# Mutating an antibody Fv against SdhE

The starting design was an antibody Fv lying across a largely helical face of SdhE, an FAD assembly factor from Gammaproteobacteria incertae sedis. None of these binders was made or assayed; all structures and binding effects are predictions.

Target sequence: MVESVLGSDLPPLGQLRWQCRRGMLELDYILIGFLDQHYPELPVEDKHLFVRMLDFEDQLLLDWVMGNVVPSDTNIRRLVGLMQKELKTT

Starting design: VH: QVQLVQSGAEVKKPGASVKVSCKASGYTFTDYAIHWVRQAPGQGLEWMGWISPSYGATNYAQKVQGRVTMTADTSTSTAYMDLRSLRSDDTAVYYCARRHPLSDDDVWGQGTTVTVSS VL: DIVMTQTPLSLSVTPGQPASISCKSSQSLQLINGDNNLYWYLQKPGQPPQLLIYEASNRASGVPDRFSGSGSGTDFTLKISRVEAEDVGIYYCMQDLPPPLTFGQGTKVEIK

Backbone model:
């Protein structure tokens, strides 16, 4: 239940952190890393987009962030690109 | 039109503090983070950190961690950068910027010159 | 921290001639989706920096098409096909892959 969303209000970070735990090692790492490193900096419109993205199925989210499927929505595509920074290693 | 207007030049002695303001207009202030970047005379650009008003979150560059506090006053749409324990090498022009992490939408303030000298 | 190294540090260019600036990063800036986290800024005399190129090769809104960016991974180039008097200033490359955001040393472009 999303009890912290009152109209346009954003949910508390603790609630979002719980929602980022999907039970998949790679996906959890990316989502939690993104929440810690990038989400707070996002414009509010994109914060709401991320919150809505957490309602998608785990396999779709994984396919997006791993680059196996490219989102059709331009805003989701850009946000997924930012999440992929969590996968960047030398 | 989006504007960031900064406070005027400051002259300080070593050991003092400075608080630079950055007043935003033309957009919803609480929707975007504000970055701070400084430039010492004849030197390049150095990122200092950002503040996001939506959660009150901040991220500071390690080199200024412990000496900087970034705040936002939503009632006046103004971001502040407070730098303490000033040294001569803190002499710089300080810029605020609204940088969009997902687009080319960059807006910079005009800069605030801070001079630290005895 | 990712170190950004620019060459040359100074250019003196005859008006109408091309200019080229190199930027090399200490780590790859390329993401899984192929995008490169490299940006070019111009700081004209007495002005704040302004964004020219984002994601290595895309011109920001309002930037003339004589500016172009290229490169990938660790090696990037900014080209000005025909330098004009208004192009004078210091050019910086920047990365935002991880914090802290880091800039190259800058390349000063002058008209001779």
């Amino acid at each position: 239940m999303v009890e912290s969303v009152l109209g346009s209000d954003l949910p508390p970070l603790g609630q979002l952190r719980w929602q980022c735990r999907r039970g998949m090692l790679e996906l959890d790492y990316i989502l939690i890393g993104f929440l810690d490193q990038h989400y707070p900096e996002l414009p509010v419109e994109d914060k709401h987009l991320f919150v809505r993205m957490l309602d998608f199925e785990d396999q779709l989210l994984l396919d997006w962030v791993m680059g196996n499927v490219v989102p059709s929505d331009t805003n989701i595509r850009r946000l997924v690109g930012l999440m992929q920074k969590e996968l960047k290693t030398t | 039109q989006v504007q960031l207007v900064q406070s005027g030049a400051e002259v300080k002695k070593p050991g003092a503090s400075v608080k630079v303001s950055c007043k935003a207009s033309g957009y919803t202030f609480t929707d975007y983070a504000i970055h701070w970047v400084r430039q010492a005379p004849g030197q390049g650009l150095e990122w200092m950190g950002w503040i996001s008003p939506s959660y009150g979150a901040t991220n500071y560059a390690q080199k200024v961690q412990g000496r900087v506090t970034m705040t936002a006053d939503t009632s006046t749409s103004t971001a502040y950068m407070d730098l303490r324990s000033l040294r001569s090498d803190d002499t710089a022009v300080y810029y605020c910027a609204r940088r969009h992490p997902l687009s080319d939408d960059d807006v910079w303030g005009q800069g605030t010159t801070v001079t630290v000298s005895s | 921290d990712i170190v950004m190294t620019q060459t040359p540090l100074s250019l003196s260019v005859t008006p109408g001639q091309p200019a080229s600036i190199s930027c090399k990063s200490s780590q790859s800036l390329q993401l899984i989706n192929g995008d490169n986290n490299l940006y070019w800024y111009l700081q004209k005399p007495g002005q704040p920096p302004q964004l020219l190129i984002y994601e290595a090769s895309n011109r920001a809104s309002g930037v003339p098409d004589r500016f172009s960016g290229s490169g990938s991974g660790t090696d990037f180039t900014l080209k000005i096909s025909r330098v004009e008097a208004e192009d004078v200033g210091i050019y910086y490359c920047m990365q935002d892959l991880p914090p802290p955001l880091t800039f190259g040393q800058g390349t000063k472009v002058e008209i001779k």

Binder residues are marked HC (heavy chain) or LC (light chain) and numbered sequentially along each chain; unmarked residues belong to the target. The HC loops covered P40 through K47, while the LC loops met M66, Q84, K85 and L87. Each round mutated the parent sequence, the best design up to that point.

## HC Y55->E + LC N33->Y + LC L97->Y

HC Y55 in CDR-H2 lay against L10, L13 and K47 and hydrogen-bonded to Y39 and the P11 backbone. LC N33 in CDR-L1 hydrogen-bonded to Q84, and LC L97 in CDR-L3 touched K85. Predicted binding was stronger, and all three mutations were kept.

The pose shifted, with HC E55 forming a salt bridge to K47. LC Y33 settled against V70, P71, R77 and V80 and bonded to the W64 and V69 backbones, while LC Y97 bonded to H38, E86 and the L82 backbone. Charge pairing and tyrosine's combination of ring and hydroxyl may both have helped.

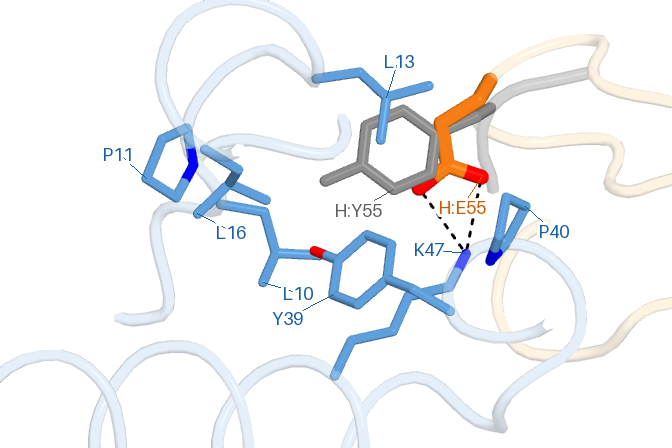
HC Y55->E near L13, Y39, P40 and K47, with the old side chain gray, the new orange and target residues blue. Here and below, any dashes link polar atoms that lie close in one sampled model; the description keeps to bonds found in a majority of the models.

## HC E55->K + LC I32->M + LC Y97->F

HC E55 paired with K47, LC I32 touched Q84, and LC Y97 bonded to H38 and E86. Computed binding went down sharply, and no reliable pose emerged. Placing lysine beside K47 and deleting the tyrosine hydroxyl were both plausible causes.

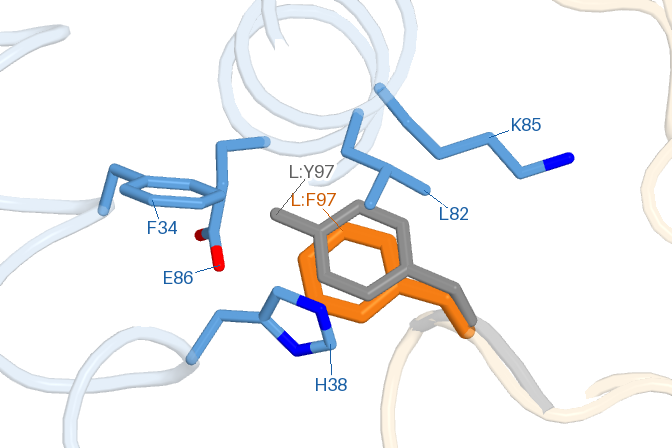
LC Y97->F beside H38, L82, K85 and E86.

## HC A33->L + LC L29->E + LC Y33->F

HC A33 rested on E41, LC L29 grazed K85, and LC Y33 bonded to the W64 and V69 backbones. The variant ranked far worse and could not be placed with confidence. Leucine may have crowded E41, or the loss of hydroxyl bonds may have loosened CDR-L1.

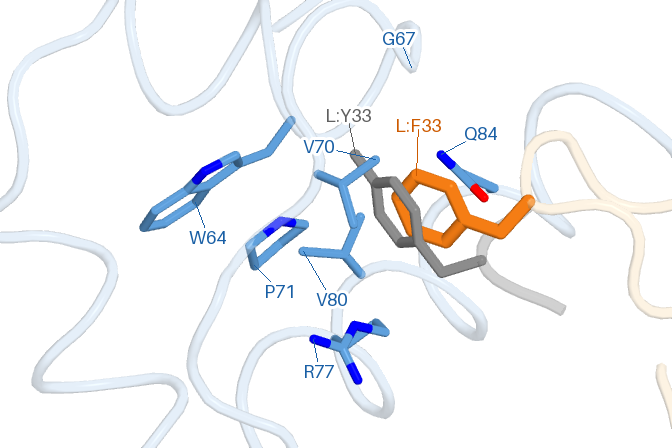
LC Y33->F among W64, V70, P71 and V80.

## HC P101->N

HC P101 in CDR-H3 sat against P43. Predicted affinity was essentially unchanged, and the parent sequence was retained. Asparagine only brushed H38, L42, P43 and R78, and LC Y97 lost its bond to the L82 backbone, suggesting that neither original contact was critical here.

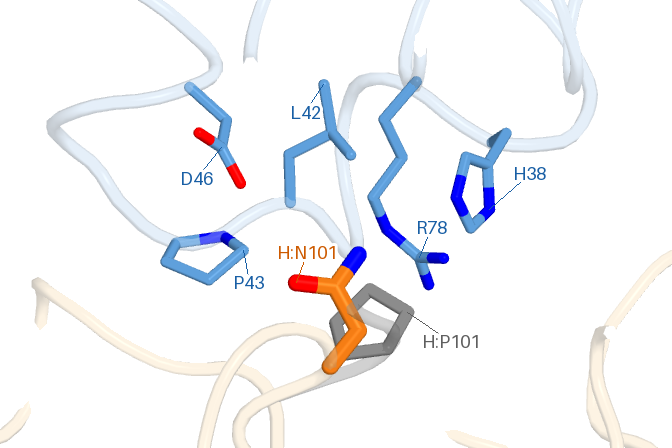
HC P101->N near H38, L42, P43 and R78.

## HC D31->K

HC D31 in CDR-H1 touched V44, their backbones joined by a hydrogen bond. The calculation strongly disfavored the mutation. Lysine kept both interactions, so the contacts did not explain the cost of reversing this charge.

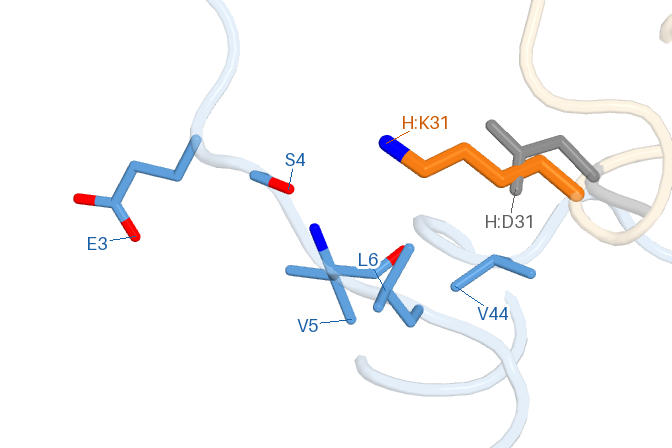
HC D31->K with V44 and target residues E3 to L6.

## HC S52->N + LC I32->Y + LC D35->W

HC S52 bonded to the P40 backbone, LC I32 contacted Q84, and LC D35 skimmed R78. Predicted binding was much weaker, without a dependable pose. Every replacement was larger, so crowding was plausible, though this round could not locate it.

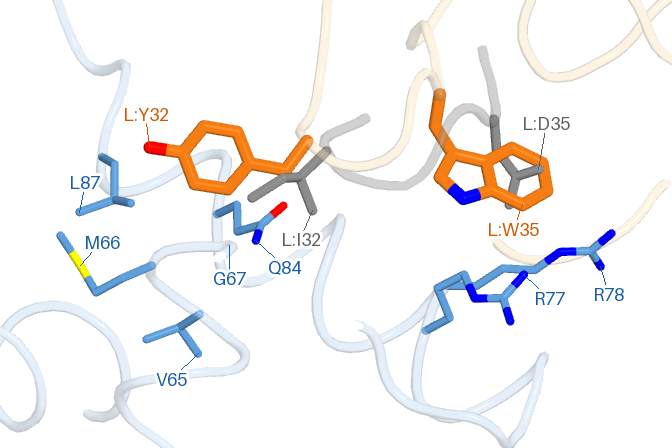
LC I32->Y + LC D35->W near M66, R77, R78 and Q84.

## HC D31->G + LC S28->G + LC L29->V

HC D31 lay on V44, the LC S28 backbone bonded to K85, and LC L29 scarcely reached that lysine. This combination ranked worse. The backbone bonds survived, but packing against V44 disappeared, as did a salt bridge between LC E55 and R78. Those losses, or the flexibility of the glycines, may have been responsible.

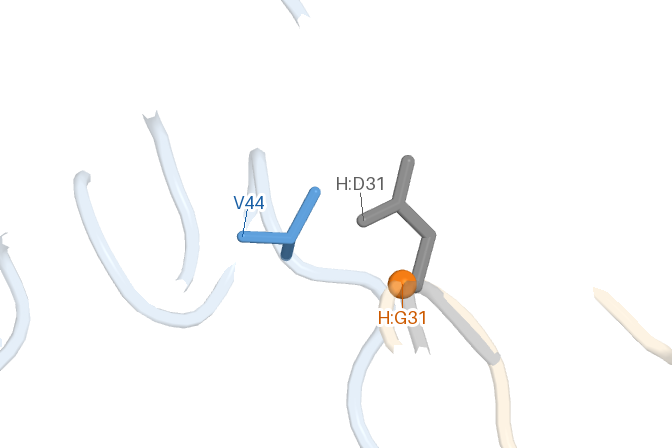
HC D31->G beside V44.

## HC S52->N

HC S52 in CDR-H2 nestled against P40 and bonded to its backbone. Predicted affinity was far lower, and the pose became uncertain. The site probably had room for serine's hydroxyl but not a larger amide. This mutation alone could therefore account for the sixth round's result.

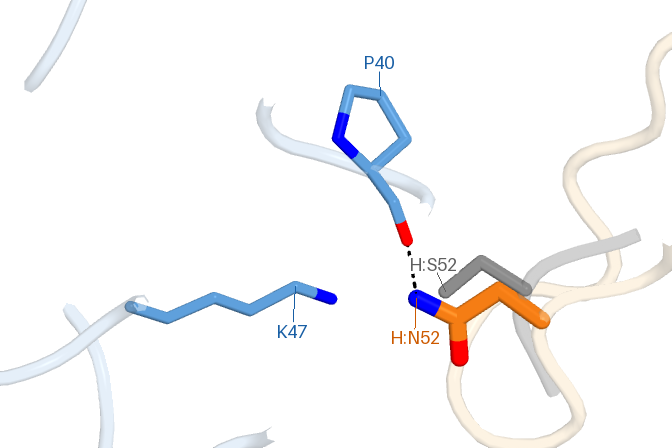
HC S52->N beside P40 and K47.

## HC D31->R + HC S54->T + LC Y97->W

HC D31 contacted V44, HC S54 bonded to K47, and LC Y97 bonded to H38 and E86. Computed binding went down. Arginine gained a salt bridge to E45, but threonine lost the K47 bond and tryptophan lost those to H38 and E86. The new charge pair apparently did not compensate.

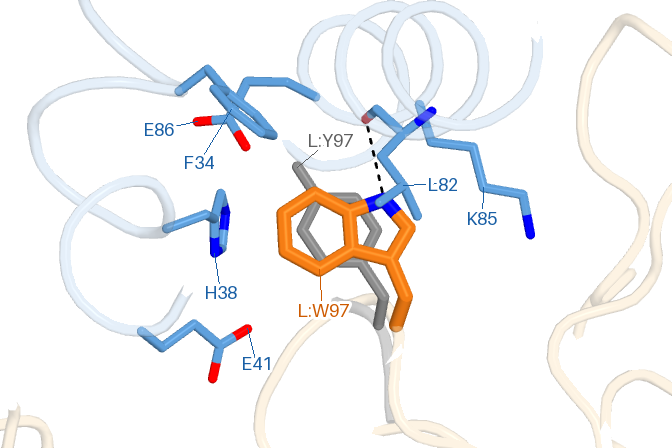
LC Y97->W among H38, L82, K85 and E86.

## HC H100->S + LC N37->Y + LC L101->Y

HC H100 touched P43, whereas LC N37 in CDR-L1 and LC L101 in CDR-L3 had no consistent target contact. The variant was favored by the calculation and became the parent sequence.

Serine still touched P43. LC Y37 bonded to the G81 and L82 backbones and lay against L82 and K85, while LC Y101 bonded to E41, which lost its bond to HC W50. The tyrosines probably helped by spanning gaps to polar partners, although no mutation was tested alone.

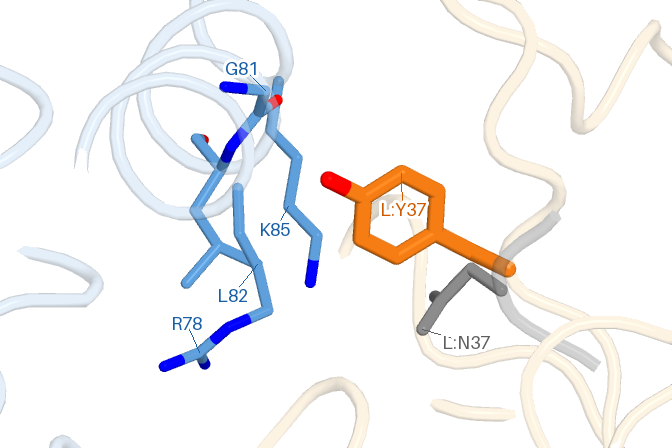
LC N37->Y near G81, L82 and K85.

## HC S100->W

HC S100 in CDR-H3 rested on P43. With tryptophan, predicted binding was weaker. The indole contacted E41, L42, P43 and L82 and bonded to D46, but HC H35 lost contact with E41, and HC P101 with E41 and L82. The large ring seemed to gain its contacts at its neighbors' expense.

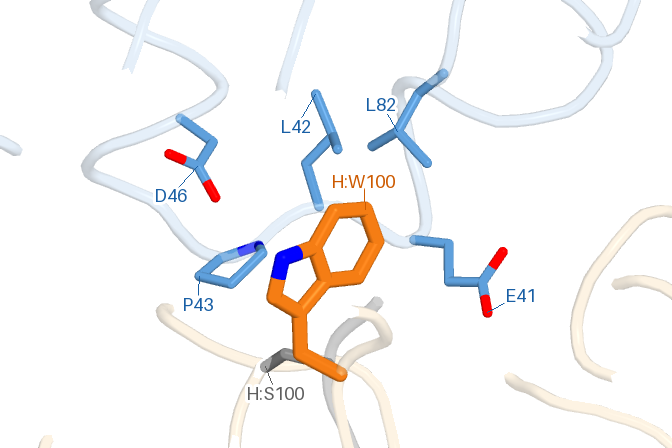
HC S100->W among E41, L42, P43, D46 and L82.

## HC H35->D + HC P101->Q + LC I32->V

HC H35 touched E41, HC P101 touched E41 and L82, and LC I32 met G67 and Q84. The design ranked far worse. Aspartate put a negative charge close to E41, a likely source of repulsion. Glutamine kept only the L82 contact and valine only Q84, which may have added to the cost.

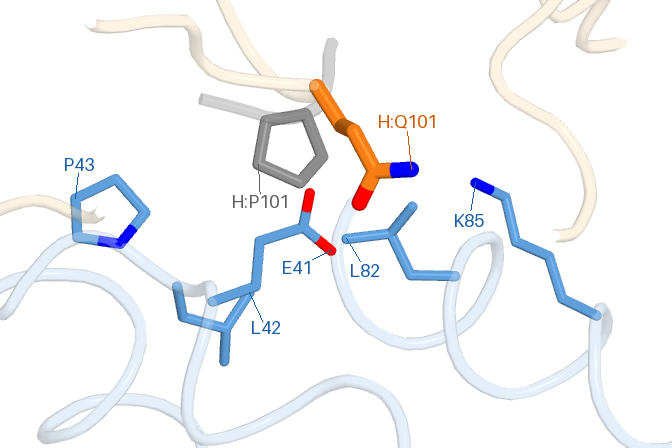
HC P101->Q near E41, P43 and L82.

## HC S100->T + LC D96->K + LC P99->Q

HC S100 contacted P43; in CDR-L3, the LC D96 backbone bonded to K85 and LC P99 grazed H38. Predicted affinity was lower. Threonine and lysine preserved the old contacts, and glutamine bonded to E41 and the Q37 backbone. However, LC Y37 traded its G81 and L82 backbone bonds for one to the R78 backbone. That rearrangement, or positive charge near K85, may have outweighed the gains.

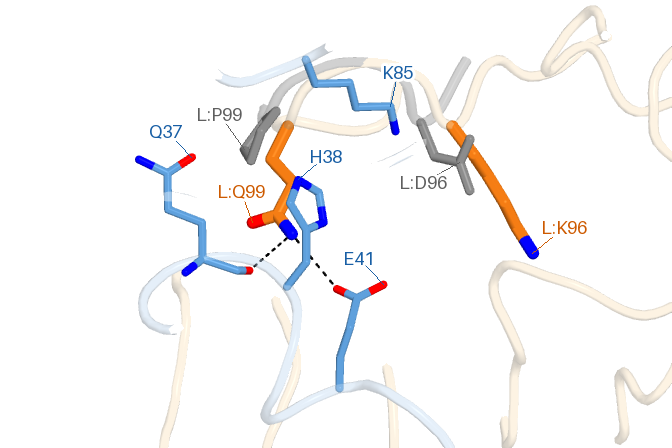
LC P99->Q + LC D96->K with Q37, H38, E41 and K85.

## HC W50->E + HC E55->D + LC L31->N

HC W50 covered P40 and E41, HC E55 paired with K47, and LC L31 lay against G81 and Q84. Computed binding went down steeply, leaving no trustworthy pose. Replacing an aromatic ring with an acid beside E41 was a likely cause, and the shorter aspartate may have reached K47 poorly.

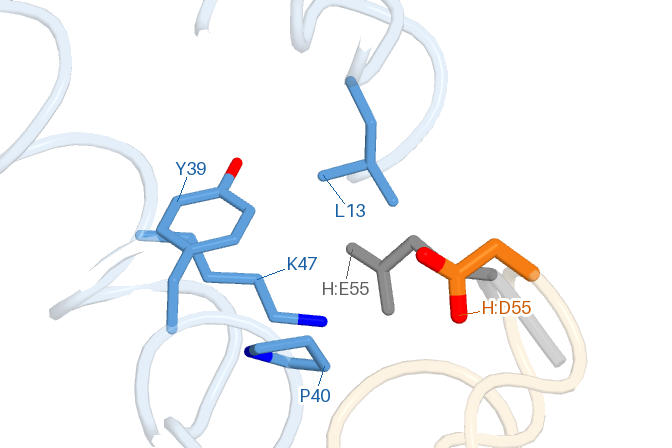
HC E55->D, overlaid on the parent sequence's pose, near L13, P40 and K47.

## HC E55->F + HC P101->L + LC Y33->N

HC E55 formed the K47 salt bridge, HC P101 touched E41 and L82, and LC Y33 occupied the patch around V70 and V80. The calculation heavily disfavored this set and gave no convincing placement. Removing both the charge pair and the tyrosine probably undermined each chain's hold.

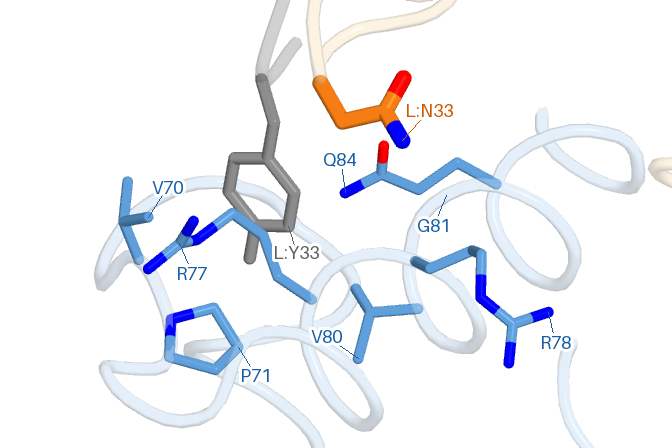
LC Y33->N among V70, P71, R77 and V80.

## LC L31->N

LC L31 in CDR-L1 rested against G81 and Q84. The mutation ranked better and was kept. Asparagine stayed against G81 and hydrogen-bonded to its backbone. Nearby, LC I32 gained a backbone bond to Q84 and contact with L87, and LC Y33 reached G81. A compact amide apparently seated the loop better than leucine, which pointed to the HC mutations as the source of the fourteenth round's loss.

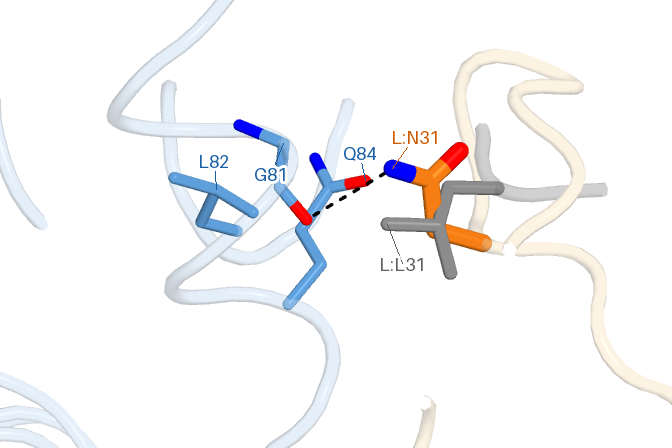
LC L31->N beside G81, L82 and Q84.

## The resulting design

The best design carried HC Y55->E + HC H100->S + LC L31->N + LC N33->Y + LC N37->Y + LC L97->Y + LC L101->Y. Its predicted binding was far stronger than the starting design's, and its interface was modelled with confidence.

Final design: VH: QVQLVQSGAEVKKPGASVKVSCKASGYTFTDYAIHWVRQAPGQGLEWMGWISPSEGATNYAQKVQGRVTMTADTSTSTAYMDLRSLRSDDTAVYYCARRSPLSDDDVWGQGTTVTVSS VL: DIVMTQTPLSLSVTPGQPASISCKSSQSLQNIYGDNYLYWYLQKPGQPPQLLIYEASNRASGVPDRFSGSGSGTDFTLKISRVEAEDVGIYYCMQDYPPPYTFGQGTKVEIK

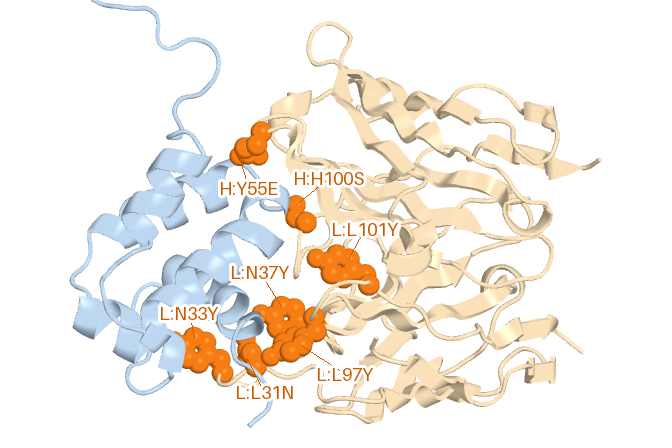
The whole final complex, with the target pale blue, the binder pale orange and side chains differing from the start as orange spheres.

## What the predictions favored

Around P40 and K47, the predictions favored small hydroxyl side chains at HC 52 and HC 54, glutamate at HC 55 to pair with the lysine, and tryptophan at HC 50 over P40 and E41. Aspartate was preferred at HC 31, for reasons the contacts left unclear.

On the LC, they favored side chains that both pack and hydrogen-bond, often to the target's backbone: asparagine at LC 31 against G81, and tyrosines at LC 33 near W64 and V80, LC 37 at G81 and L82, LC 97 beside K85, and LC 101 at E41. The tyrosines arrived in groups, so their individual contributions remained uncertain.

Single mutations argued against asparagine at HC 52, tryptophan at HC 100 and lysine at HC 31. Combined mutations suggested also avoiding acids near E41, positive charge near K47 or K85, and removal of the tyrosine hydroxyls.